# Changes to an antibody Fv modelled against a Synechococcus excisionase

Target, excisionase from an unclassified Synechococcus (possibly a single domain): MTDSSWLETTQAARSLGIAPCTLKRKRDINGGFLEGGKHYRFKTDTANSPVLWDVETIRSMLHERGMKARQEARADQVIRELQREGNA

Starting Fv, numbered sequentially along each chain: VH: QVKLVESGGGVVQPGRSLRLSCEASGFTFRFTGMHWVRQAPGKGLEWVAVILFGGSNKYYADSVKGRFTISRDNSKNTVFMQMDSLRAEDTAVYYCHRIDSQGGDWFAYWGQGTLVTVSS VL: DIQMTQSPSTLSASVGDRVTITCRASQSVYKELAWYQQKAGKAPKLLIYKASSLKSGVPSRFSGSGSETDFTLTISSLQPDDVATYYCQQDFKYPYTFGQGTKVEIK

Structure prediction before any mutation:
């Protein structure tokens, strides 16, 4: 991809509205769901290499995960309300 | 440059096991997810599994879940797939595969494939 | 799982014809859609990624379009070298499912 959505960590995190450390924790090397080489990559092959992020793809992934979590929370709330009404 | 070489294919009877290996070389291997994709003779492509670099995240197609196990040895740049309880429908060429982004372009790397034949 | 429905299954066209292959996802994959070309006996070759981005080195007669659930691969002027089977793949959410394939033939 040649567009500006591939950004270094500070700019990527700002664009995504999350802290840089939160973004880094989502990488697969930290047990997260972002796949190295696909969603992020190291600019160089050194230990202190800057990281580039596919911001638009990550934004879509975070949105989808947030929508699923919200749907699950609402389902749980409805179940709790039904149980409370049954006990009342 | 990234090079992927699969091995371990062969002919086995249903219910038996095989272990596939994919040896990767290249400067950017150590921080990538690795995928298996298979293709039955005369059929389409089927995504099978992925292992992410941290080793804790593995995902499988429903068709192989519970029977196949993906693993990696990062010190040897090698990904494995243990295939247990093999069935005739597992007959396919198995490709090791990865996607890498560089310089505003994508690179899709495929091995040559290794043939697994499950027949009595 | 996200189902990818590709059509047509087989397509015959003359050299120079405009060829269109469609791919529909059972739920939104945003722009995370790739197109592959596979010739007999070979590994697949990436043509298009991110729905519309042309892989470098791929002839400009290939183009991709679409987003969300509906995607199209177009060959503006079919050439003999384009005889192959074409696959779409969503790469948004595991499992990264493929379409069933479209075999393109001359005549």
């Amino acid at each position: 991809m040649t567009d500006s959505s591939w950004l270094e960590t500070t700019q990527a995190a700002r664009s995504l509205g999350i802290a840089p450390c939160t973004l880094k924790r989502k990488r697969d090397i930290n047990g997260g769901f972002l796949e190295g080489g696909k969603h992020y990559r190291f600019k160089t092959d050194t230990a202190n290499s800057p990281v580039l992020w596919d911001v638009e793809t990550i934004r879509s992934m975070l949105h989808e995960r947030g929508m699923k979590a919200r749907q699950e929370a609402r389902a749980d709330q409805v179940i709790r309300e039904l149980q409370r009404e049954g006990n009342a | 440059q990234v090079k992927l070489v699969e091995s371990g294919g062969g002919v086995v009877q249903p219910g038996r096991s095989l272990r596939l290996s994919c040896e990767a070389s290249g400067f950017t291997f150590r921080f990538t997810g690795m995928h298996w994709v298979r293709q039955a003779p005369g059929k389409g492509l089927e995504w099978v599994a992925v292992i992410l670099f941290g080793g804790s995240n593995k995902y499988y197609a429903d068709s192989v879940k519970g029977r196949f196990t993906i693993s990696r040895d990062n010190s040897k740049n090698t990904v494995f797939m243990q295939m247990d309880s093999l069935r005739a429908e597992d007959t396919a060429v198995y490709y090791c595969h990865r996607i890498d982004s560089q310089g505003g372009d994508w690179f899709a790397y495929w091995g040559q494939g290794t043939l697994v034949t499950v027949s009595s | 799982d996200i189902q990818m429905t590709q059509s047509p299954s087989t397509l015959s066209a003359s050299v120079g014809d405009r060829v269109t292959i469609t791919c529909r996802a059972s739920q939104s994959v945003y722009k995370e859609l790739a197109w592959y070309q596979q010739k007999a006996g070979k590994a697949p070759k990436l043509l298009i990624y991110k729905a519309s981005s042309l892989k470098s080195g791929v002839p400009s007669r290939f183009s991709g379009s679409g987003s969300e659930t509906d995607f199209t691969l177009t060959i503006s002027s079919l050439q003999p070298d384009d005889v192959a089977t074409y696959y779409c793949q969503q790469d948004f959410k595991y499992p990264y499912t493929f379409g069933q394939g479209t075999k393109v033939e001359i005549k």

All structures are computed, and every effect comes from comparing predicted interfaces rather than from measurement.

## VH G to R at position 33

Against the starting design, which serves as the baseline, G to R at VH position 33 is predicted to bind worse. G33 in CDR-H1 lies just within reach of target D28, E35 and G36. Arginine could complement those acids, but the variant cannot be placed reliably, perhaps for lack of room. The baseline is kept, as it is whenever a variant fails to improve on it.

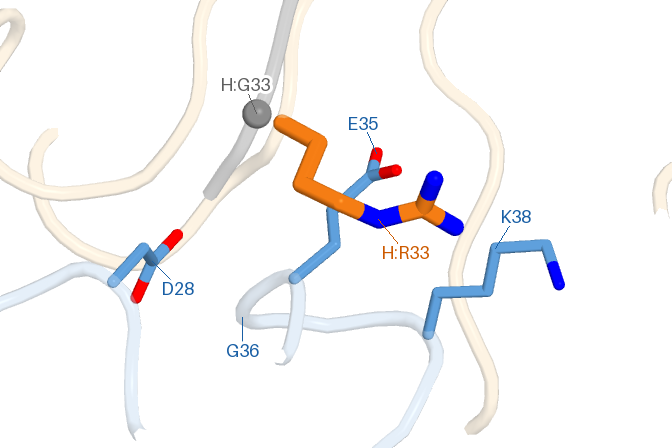
VH G to R at position 33, overlaid on the baseline pose, with the old side chain gray, the new one orange and target D28, E35 and G36 blue. These views use one predicted model apiece and draw its polar contacts as dashes; only those that persist from model to model count as bonds in the text.

## VH L to Y at position 52, VL F to D at position 92

The predicted effect on affinity of L to Y at VH position 52 with F to D at VL position 92 is strongly detrimental. In the baseline, VH L52 (CDR-H2) rests against target D28 and E35, and VL F92 (CDR-L3) covers target helix residues S60, M61 and E64. No dependable pose emerges. Tyrosine may be too bulky, and aspartate may be repelled by E64.

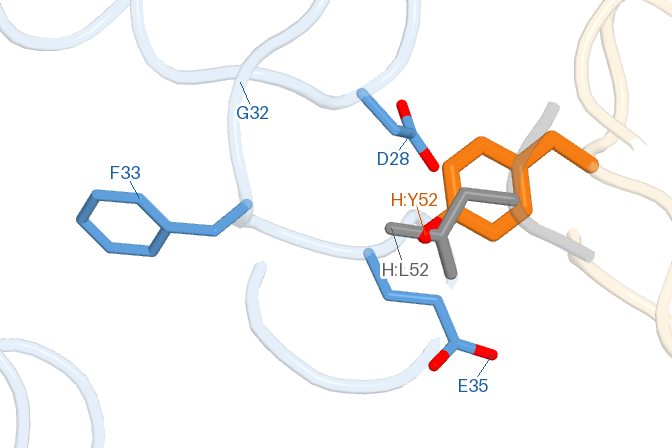
VH L to Y at position 52, with target D28, G32, F33 and E35.

## VL Y to L at position 30, VL D to E at position 91

Changing Y to L at VL position 30 and D to E at VL position 91 is expected to make the binder much less potent. Y30 (CDR-L1) lies against target S60. D91 (CDR-L3) packs against target K38, forming a salt bridge and a backbone hydrogen bond with it. The variant's placement is uncertain, and the changes cannot be separated here.

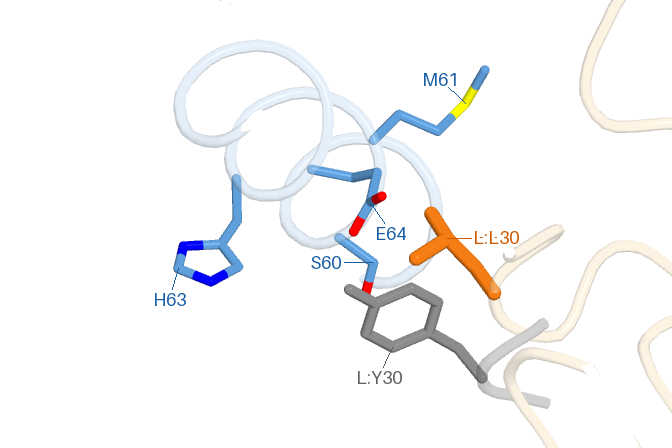
VL Y to L at position 30, with target S60, M61, H63 and E64.

## VH D to M at position 100, VL Y to V at position 94

The variant with D to M at VH position 100 and Y to V at VL position 94 binds far worse in the model. VH D100 (CDR-H3) only grazes target G37, while VL Y94 (CDR-L3) hydrogen-bonds to target E35. Valine's side chain cannot supply that bond, a plausible cost, though no reliable pose confirms it.

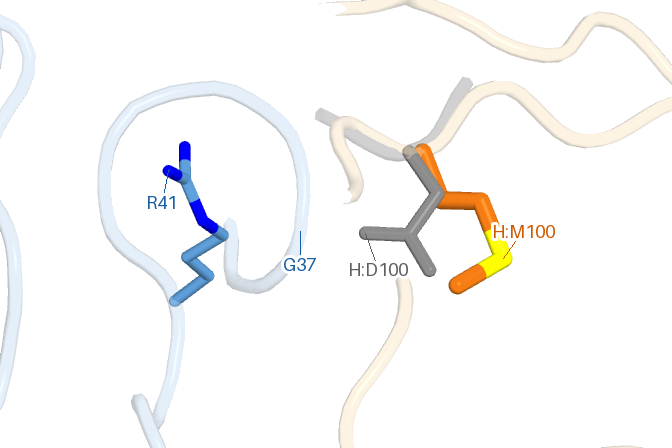
VH D to M at position 100, with target G37 and R41.

## VH L to K at position 52

Relative to the baseline, L to K at VH position 52 gives much worse predicted binding. Lysine might pair with target D28 and E35, yet the model finds no settled arrangement. Leucine's compact fit against these residues may matter more than matching their charge.

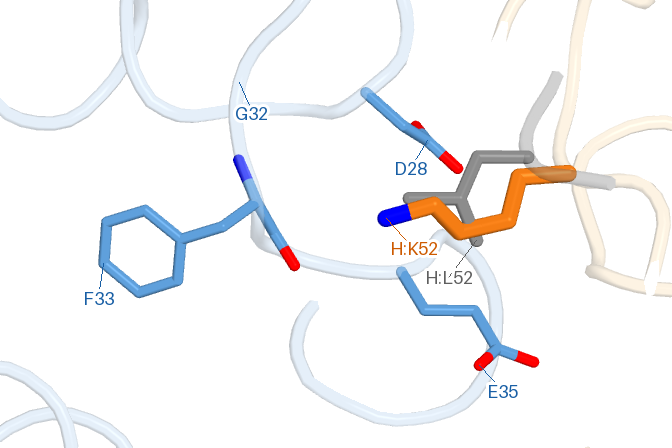
VH L to K at position 52, with target D28, G32, F33 and E35.

## VH F to I at position 31, VL D to L at position 91

The computed effect of F to I at VH position 31 with D to L at VL position 91 is detrimental. VH I31 (CDR-H1) retains phenylalanine's packing against target F42. VL L91 keeps the packing and backbone bond to target K38 but loses the salt bridge, which VL E32 takes up.

VH W106 also leaves K38, and the hydrogen bonds from VH G54 and N57 to target D28 and G31, respectively, disappear. The replacement salt bridge apparently does not offset these losses.

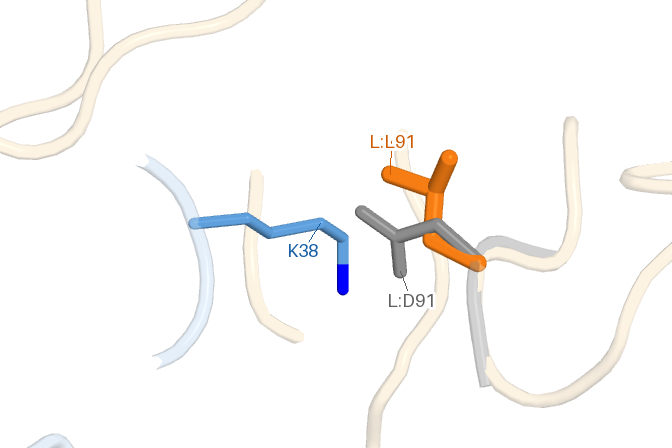
VL D to L at position 91, with target K38.

## VL E to L at position 32, VL D to E at position 91

Combining E to L at VL position 32 with D to E at VL position 91 is predicted to reduce potency sharply. E32 (CDR-L1) packs against and hydrogen-bonds to target T57, and leucine has no polar group to do the latter. With the partner of target K38 also altered and no clear pose, the cause is unresolved.

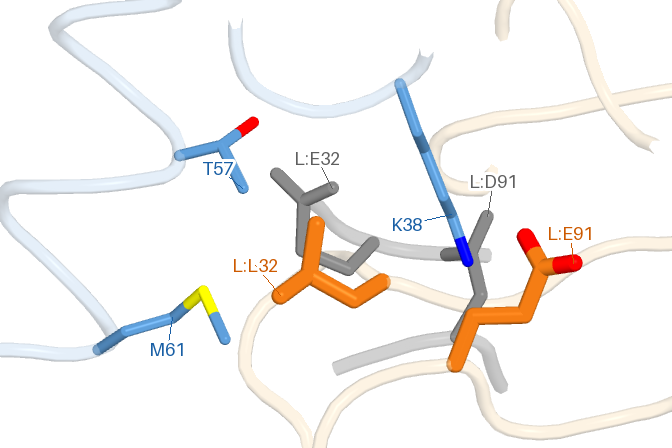
VL E to L at position 32 and D to E at position 91, with target K38, T57 and M61.

## VH S to I at position 101

The variant with S to I at VH position 101 is expected to bind worse. S101 (CDR-H3) sits against target W6 and bonds backbone to backbone with target G37. Isoleucine yields no trustworthy pose; its branching next to the backbone may disturb that pairing.

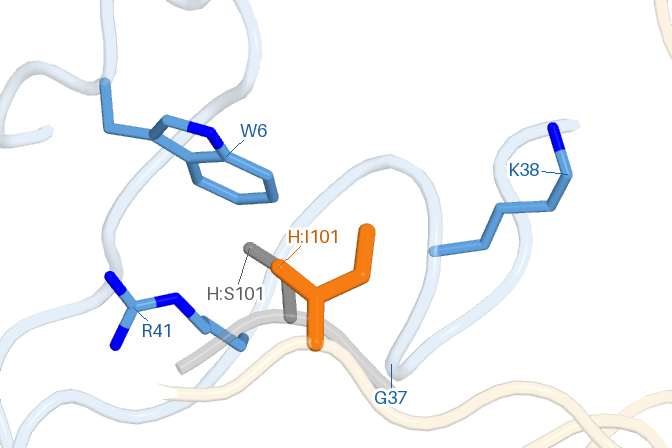
VH S to I at position 101, with target W6, G37, K38 and R41.

## VL D to E at position 91

On its own, D to E at VL position 91 gives far worse predicted binding than the baseline, with no well-defined pose. The charge is unchanged, so the longer side chain probably misplaces the carboxylate relative to target K38. This change could suffice to explain both earlier variants containing it.

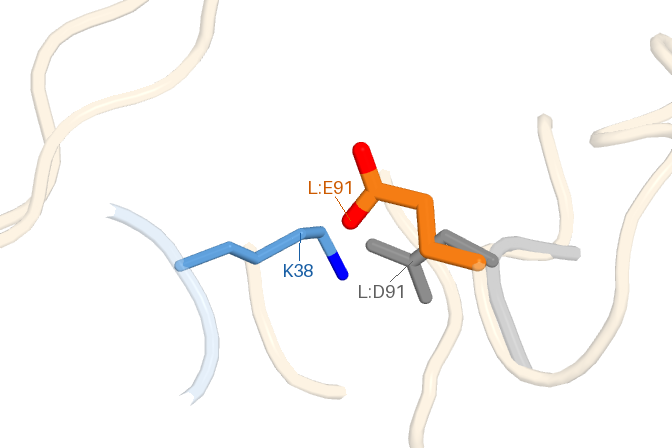
VL D to E at position 91, with target K38.

## VL E to Q at position 32, VL K to T at position 50

The expected effect on affinity of E to Q at VL position 32 with K to T at VL position 50 is strongly detrimental. Both original residues hydrogen-bond to target T57, and K50 (CDR-L2) forms a salt bridge with target D54. Short, neutral threonine cannot replace that bridge, though without a firm pose neither change can be singled out.

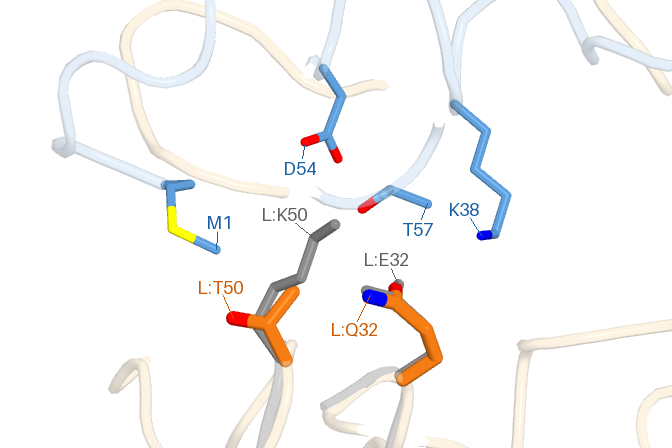
VL E to Q at position 32 and K to T at position 50, overlaid on the baseline pose, with target K38, D54 and T57.

## VH L to F at position 52

Changing L to F at VH position 52 may make the binder less potent, according to the model, and leaves its placement uncertain. Phenylalanine keeps the hydrophobic character but adds a rigid ring. Together with the tyrosine and lysine variants, this suggests that the space beside target D28 and E35 suits leucine's size and shape.

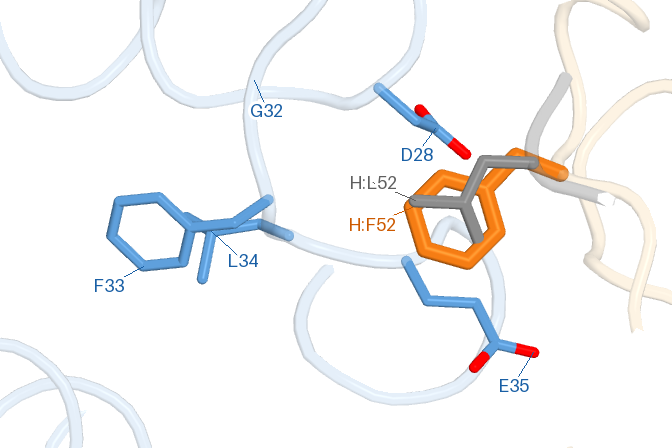
VH L to F at position 52, with target D28, G32, F33 and E35.

## VH F to W at position 31

The variant with F to W at VH position 31 binds worse in the prediction. F31 packs against F42 on a target strand, a contact that the smaller isoleucine preserved. Tryptophan gives no reliable pose and may be too large for the site.

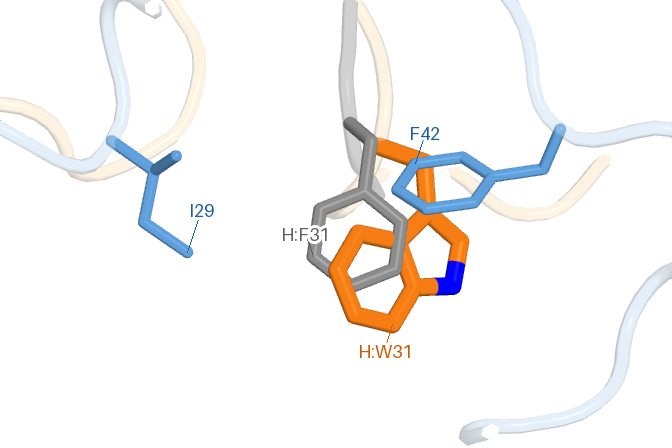
VH F to W at position 31, with target I29 and F42.

## VH T to Y at position 28, VH S to F at position 101

Against the baseline, T to Y at VH position 28 with S to F at VH position 101 gives equivalent predicted binding. Position 28 (CDR-H1) makes no persistent target contact with either residue. F101 keeps serine's contacts with target W6 and G37 and adds a backbone hydrogen bond to target R41. Bulk alone therefore seems unlikely to explain the isoleucine result. Neither change is retained.

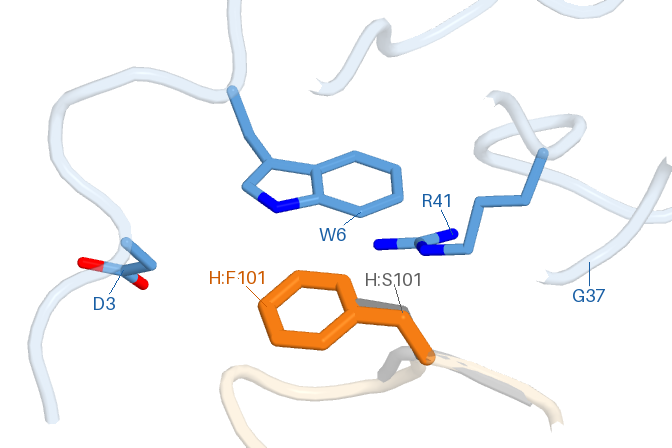
VH S to F at position 101, with target D3, W6, G37 and R41.

## VH F to E at position 53, VL D to E at position 91

The predicted effect of F to E at VH position 53 with D to E at VL position 91 is detrimental. VH E53 (CDR-H2) keeps the backbone bond to target D28 and gains a salt bridge to target R27 and a hydrogen bond to target Y40. However, it gives up phenylalanine's packing on target I29 and brings a like charge near D28.

VL E91 still touches target K38 but forms no salt bridge, consistent with a misplaced carboxylate. VH T32 and G54 lose their contacts with target G36 and D28, respectively. The penalty is smaller than for VL E91 alone, so VH E53 is not necessarily harmful.

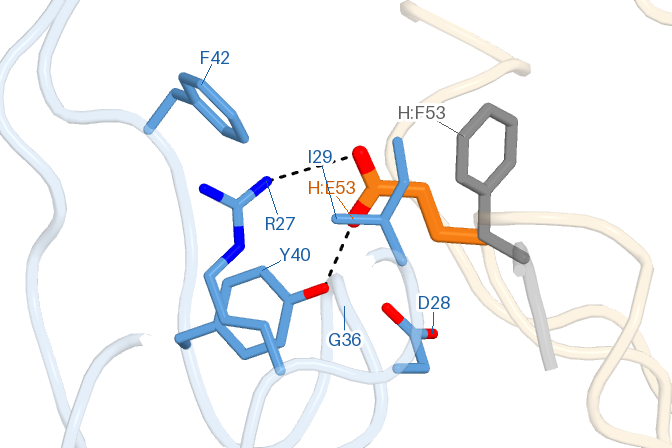
VH F to E at position 53, with target R27, D28, I29, Y40 and F42.

## VH F to Y at position 53

Changing F to Y at VH position 53 is expected to make the binder more potent. Y53 preserves the backbone bond to target D28 and extends its packing from target I29 to D28 and F42. The broader coverage apparently outweighs the lost contacts of VH T32, G54 and N57 with target G36, D28 and G31, respectively. This variant becomes the baseline.

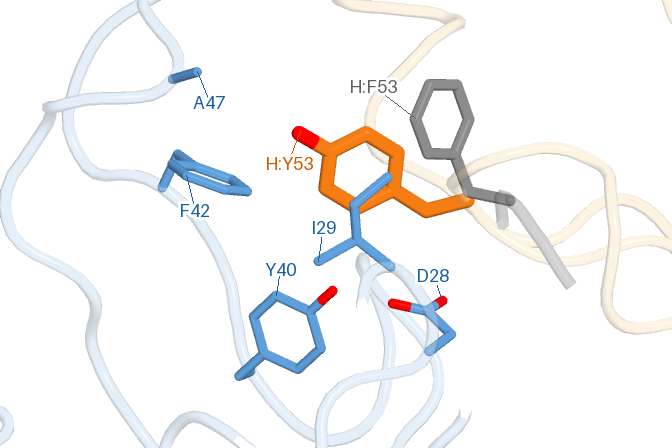
VH F to Y at position 53, with target D28, I29, Y40 and F42.

## VH I to Q at position 99, VH Q to W at position 102

The variant with I to Q at VH position 99 and Q to W at VH position 102, both in CDR-H3, is modelled to bind worse. I99 packs against target K38, whereas Q99 only brushes G37 and K38. Q102 lightly touches target R41, and W102 finds no lasting partner.

VL Y94 and Y96 gain contacts with target E35, but VH H35 loses its bond to that residue. The VH Y53 bond to target D28 and the VL D91 packing on K38 also go. Looser enclosure of K38 may contribute, and the baseline stands.

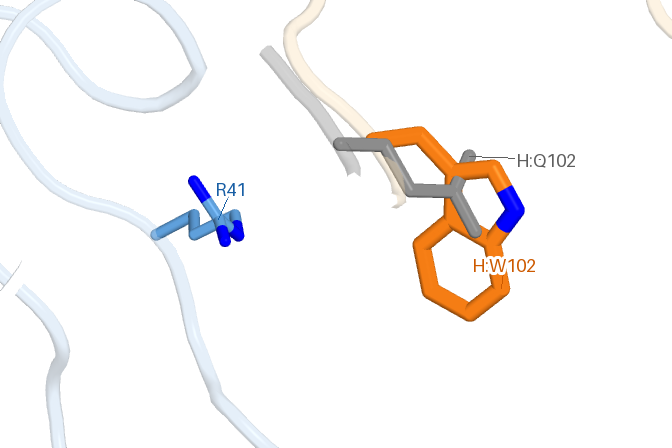
VH Q to W at position 102, with target R41.

## VL Y to W at position 96

Relative to the baseline, Y to W at VL position 96 gives far worse predicted binding. Y96 (CDR-L3) packs against target K38. The variant has no dependable pose, possibly because the larger ring crowds that lysine's site.

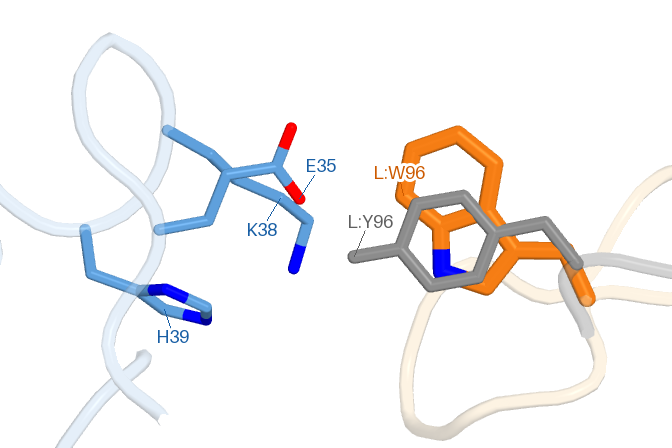
VL Y to W at position 96, with target E35, K38 and H39.

## VH D to Q at position 100, VL Y to R at position 94

The predicted effect on affinity of D to Q at VH position 100 with Y to R at VL position 94 is beneficial. VL R94 replaces tyrosine's hydrogen bond to target E35 with a salt bridge and also bonds to the backbone of target F33. VH Q100 packs against target G37, which aspartate only skimmed, and VH S101 gains a hydrogen bond to target R41. Either change may contribute, and both are carried forward.

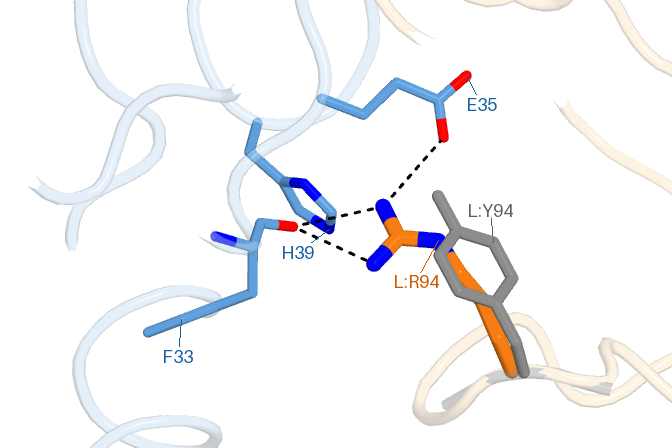
VL Y to R at position 94, with target F33, E35 and H39.

## Resulting design

The best design carries VH Y53, VH Q100 and VL R94. It is predicted to bind far better than the starting Fv, with moderate confidence in the interface.

Final sequence: VH: QVKLVESGGGVVQPGRSLRLSCEASGFTFRFTGMHWVRQAPGKGLEWVAVILYGGSNKYYADSVKGRFTISRDNSKNTVFMQMDSLRAEDTAVYYCHRIQSQGGDWFAYWGQGTLVTVSS VL: DIQMTQSPSTLSASVGDRVTITCRASQSVYKELAWYQQKAGKAPKLLIYKASSLKSGVPSRFSGSGSETDFTLTISSLQPDDVATYYCQQDFKRPYTFGQGTKVEIK

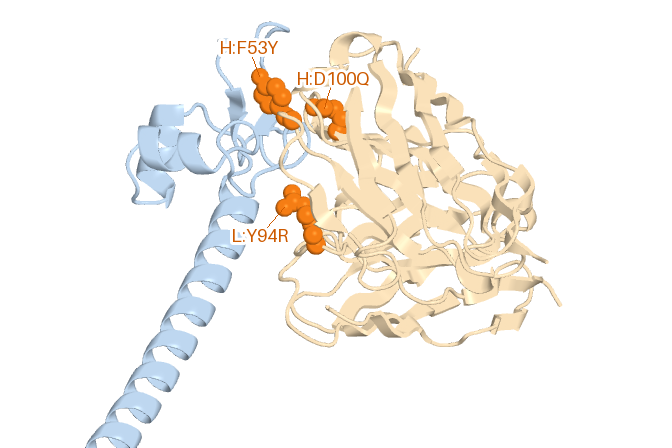
The final complex, with the target pale blue, the binder pale orange and the side chains that differ from the start as orange spheres.

## What the predictions favor

The interface centers on the target loop from D28 to K38. At K38, the predictions favor a short acid, VL D91, surrounded by the rings of VL Y96 and VH W106. Target E35 suits hydrogen-bond donors, VH H35 and the positively charged VL R94, although the latter's benefit is seen only together with neutral VH Q100 at target G37.

Target D28, I29 and F42 favor close packing: leucine at VH 52, tyrosine at VH 53 and phenylalanine at VH 31. On the target helix, VL Y30 and F92 cover the surface around S60 and E64, while VL E32 and K50 bond to T57 and K50 pairs with target D54. These four binder residues were changed only in combinations, so their individual importance is less certain.

The predictions disfavor lengthening VL D91, enlarging VH F31 or VL Y96 to tryptophan, and placing isoleucine at VH 101 or phenylalanine at VH 52. They also disfavor long basic side chains at VH 33 and 52 despite the nearby target acids, suggesting that a complementary charge helps only where the side chain fits.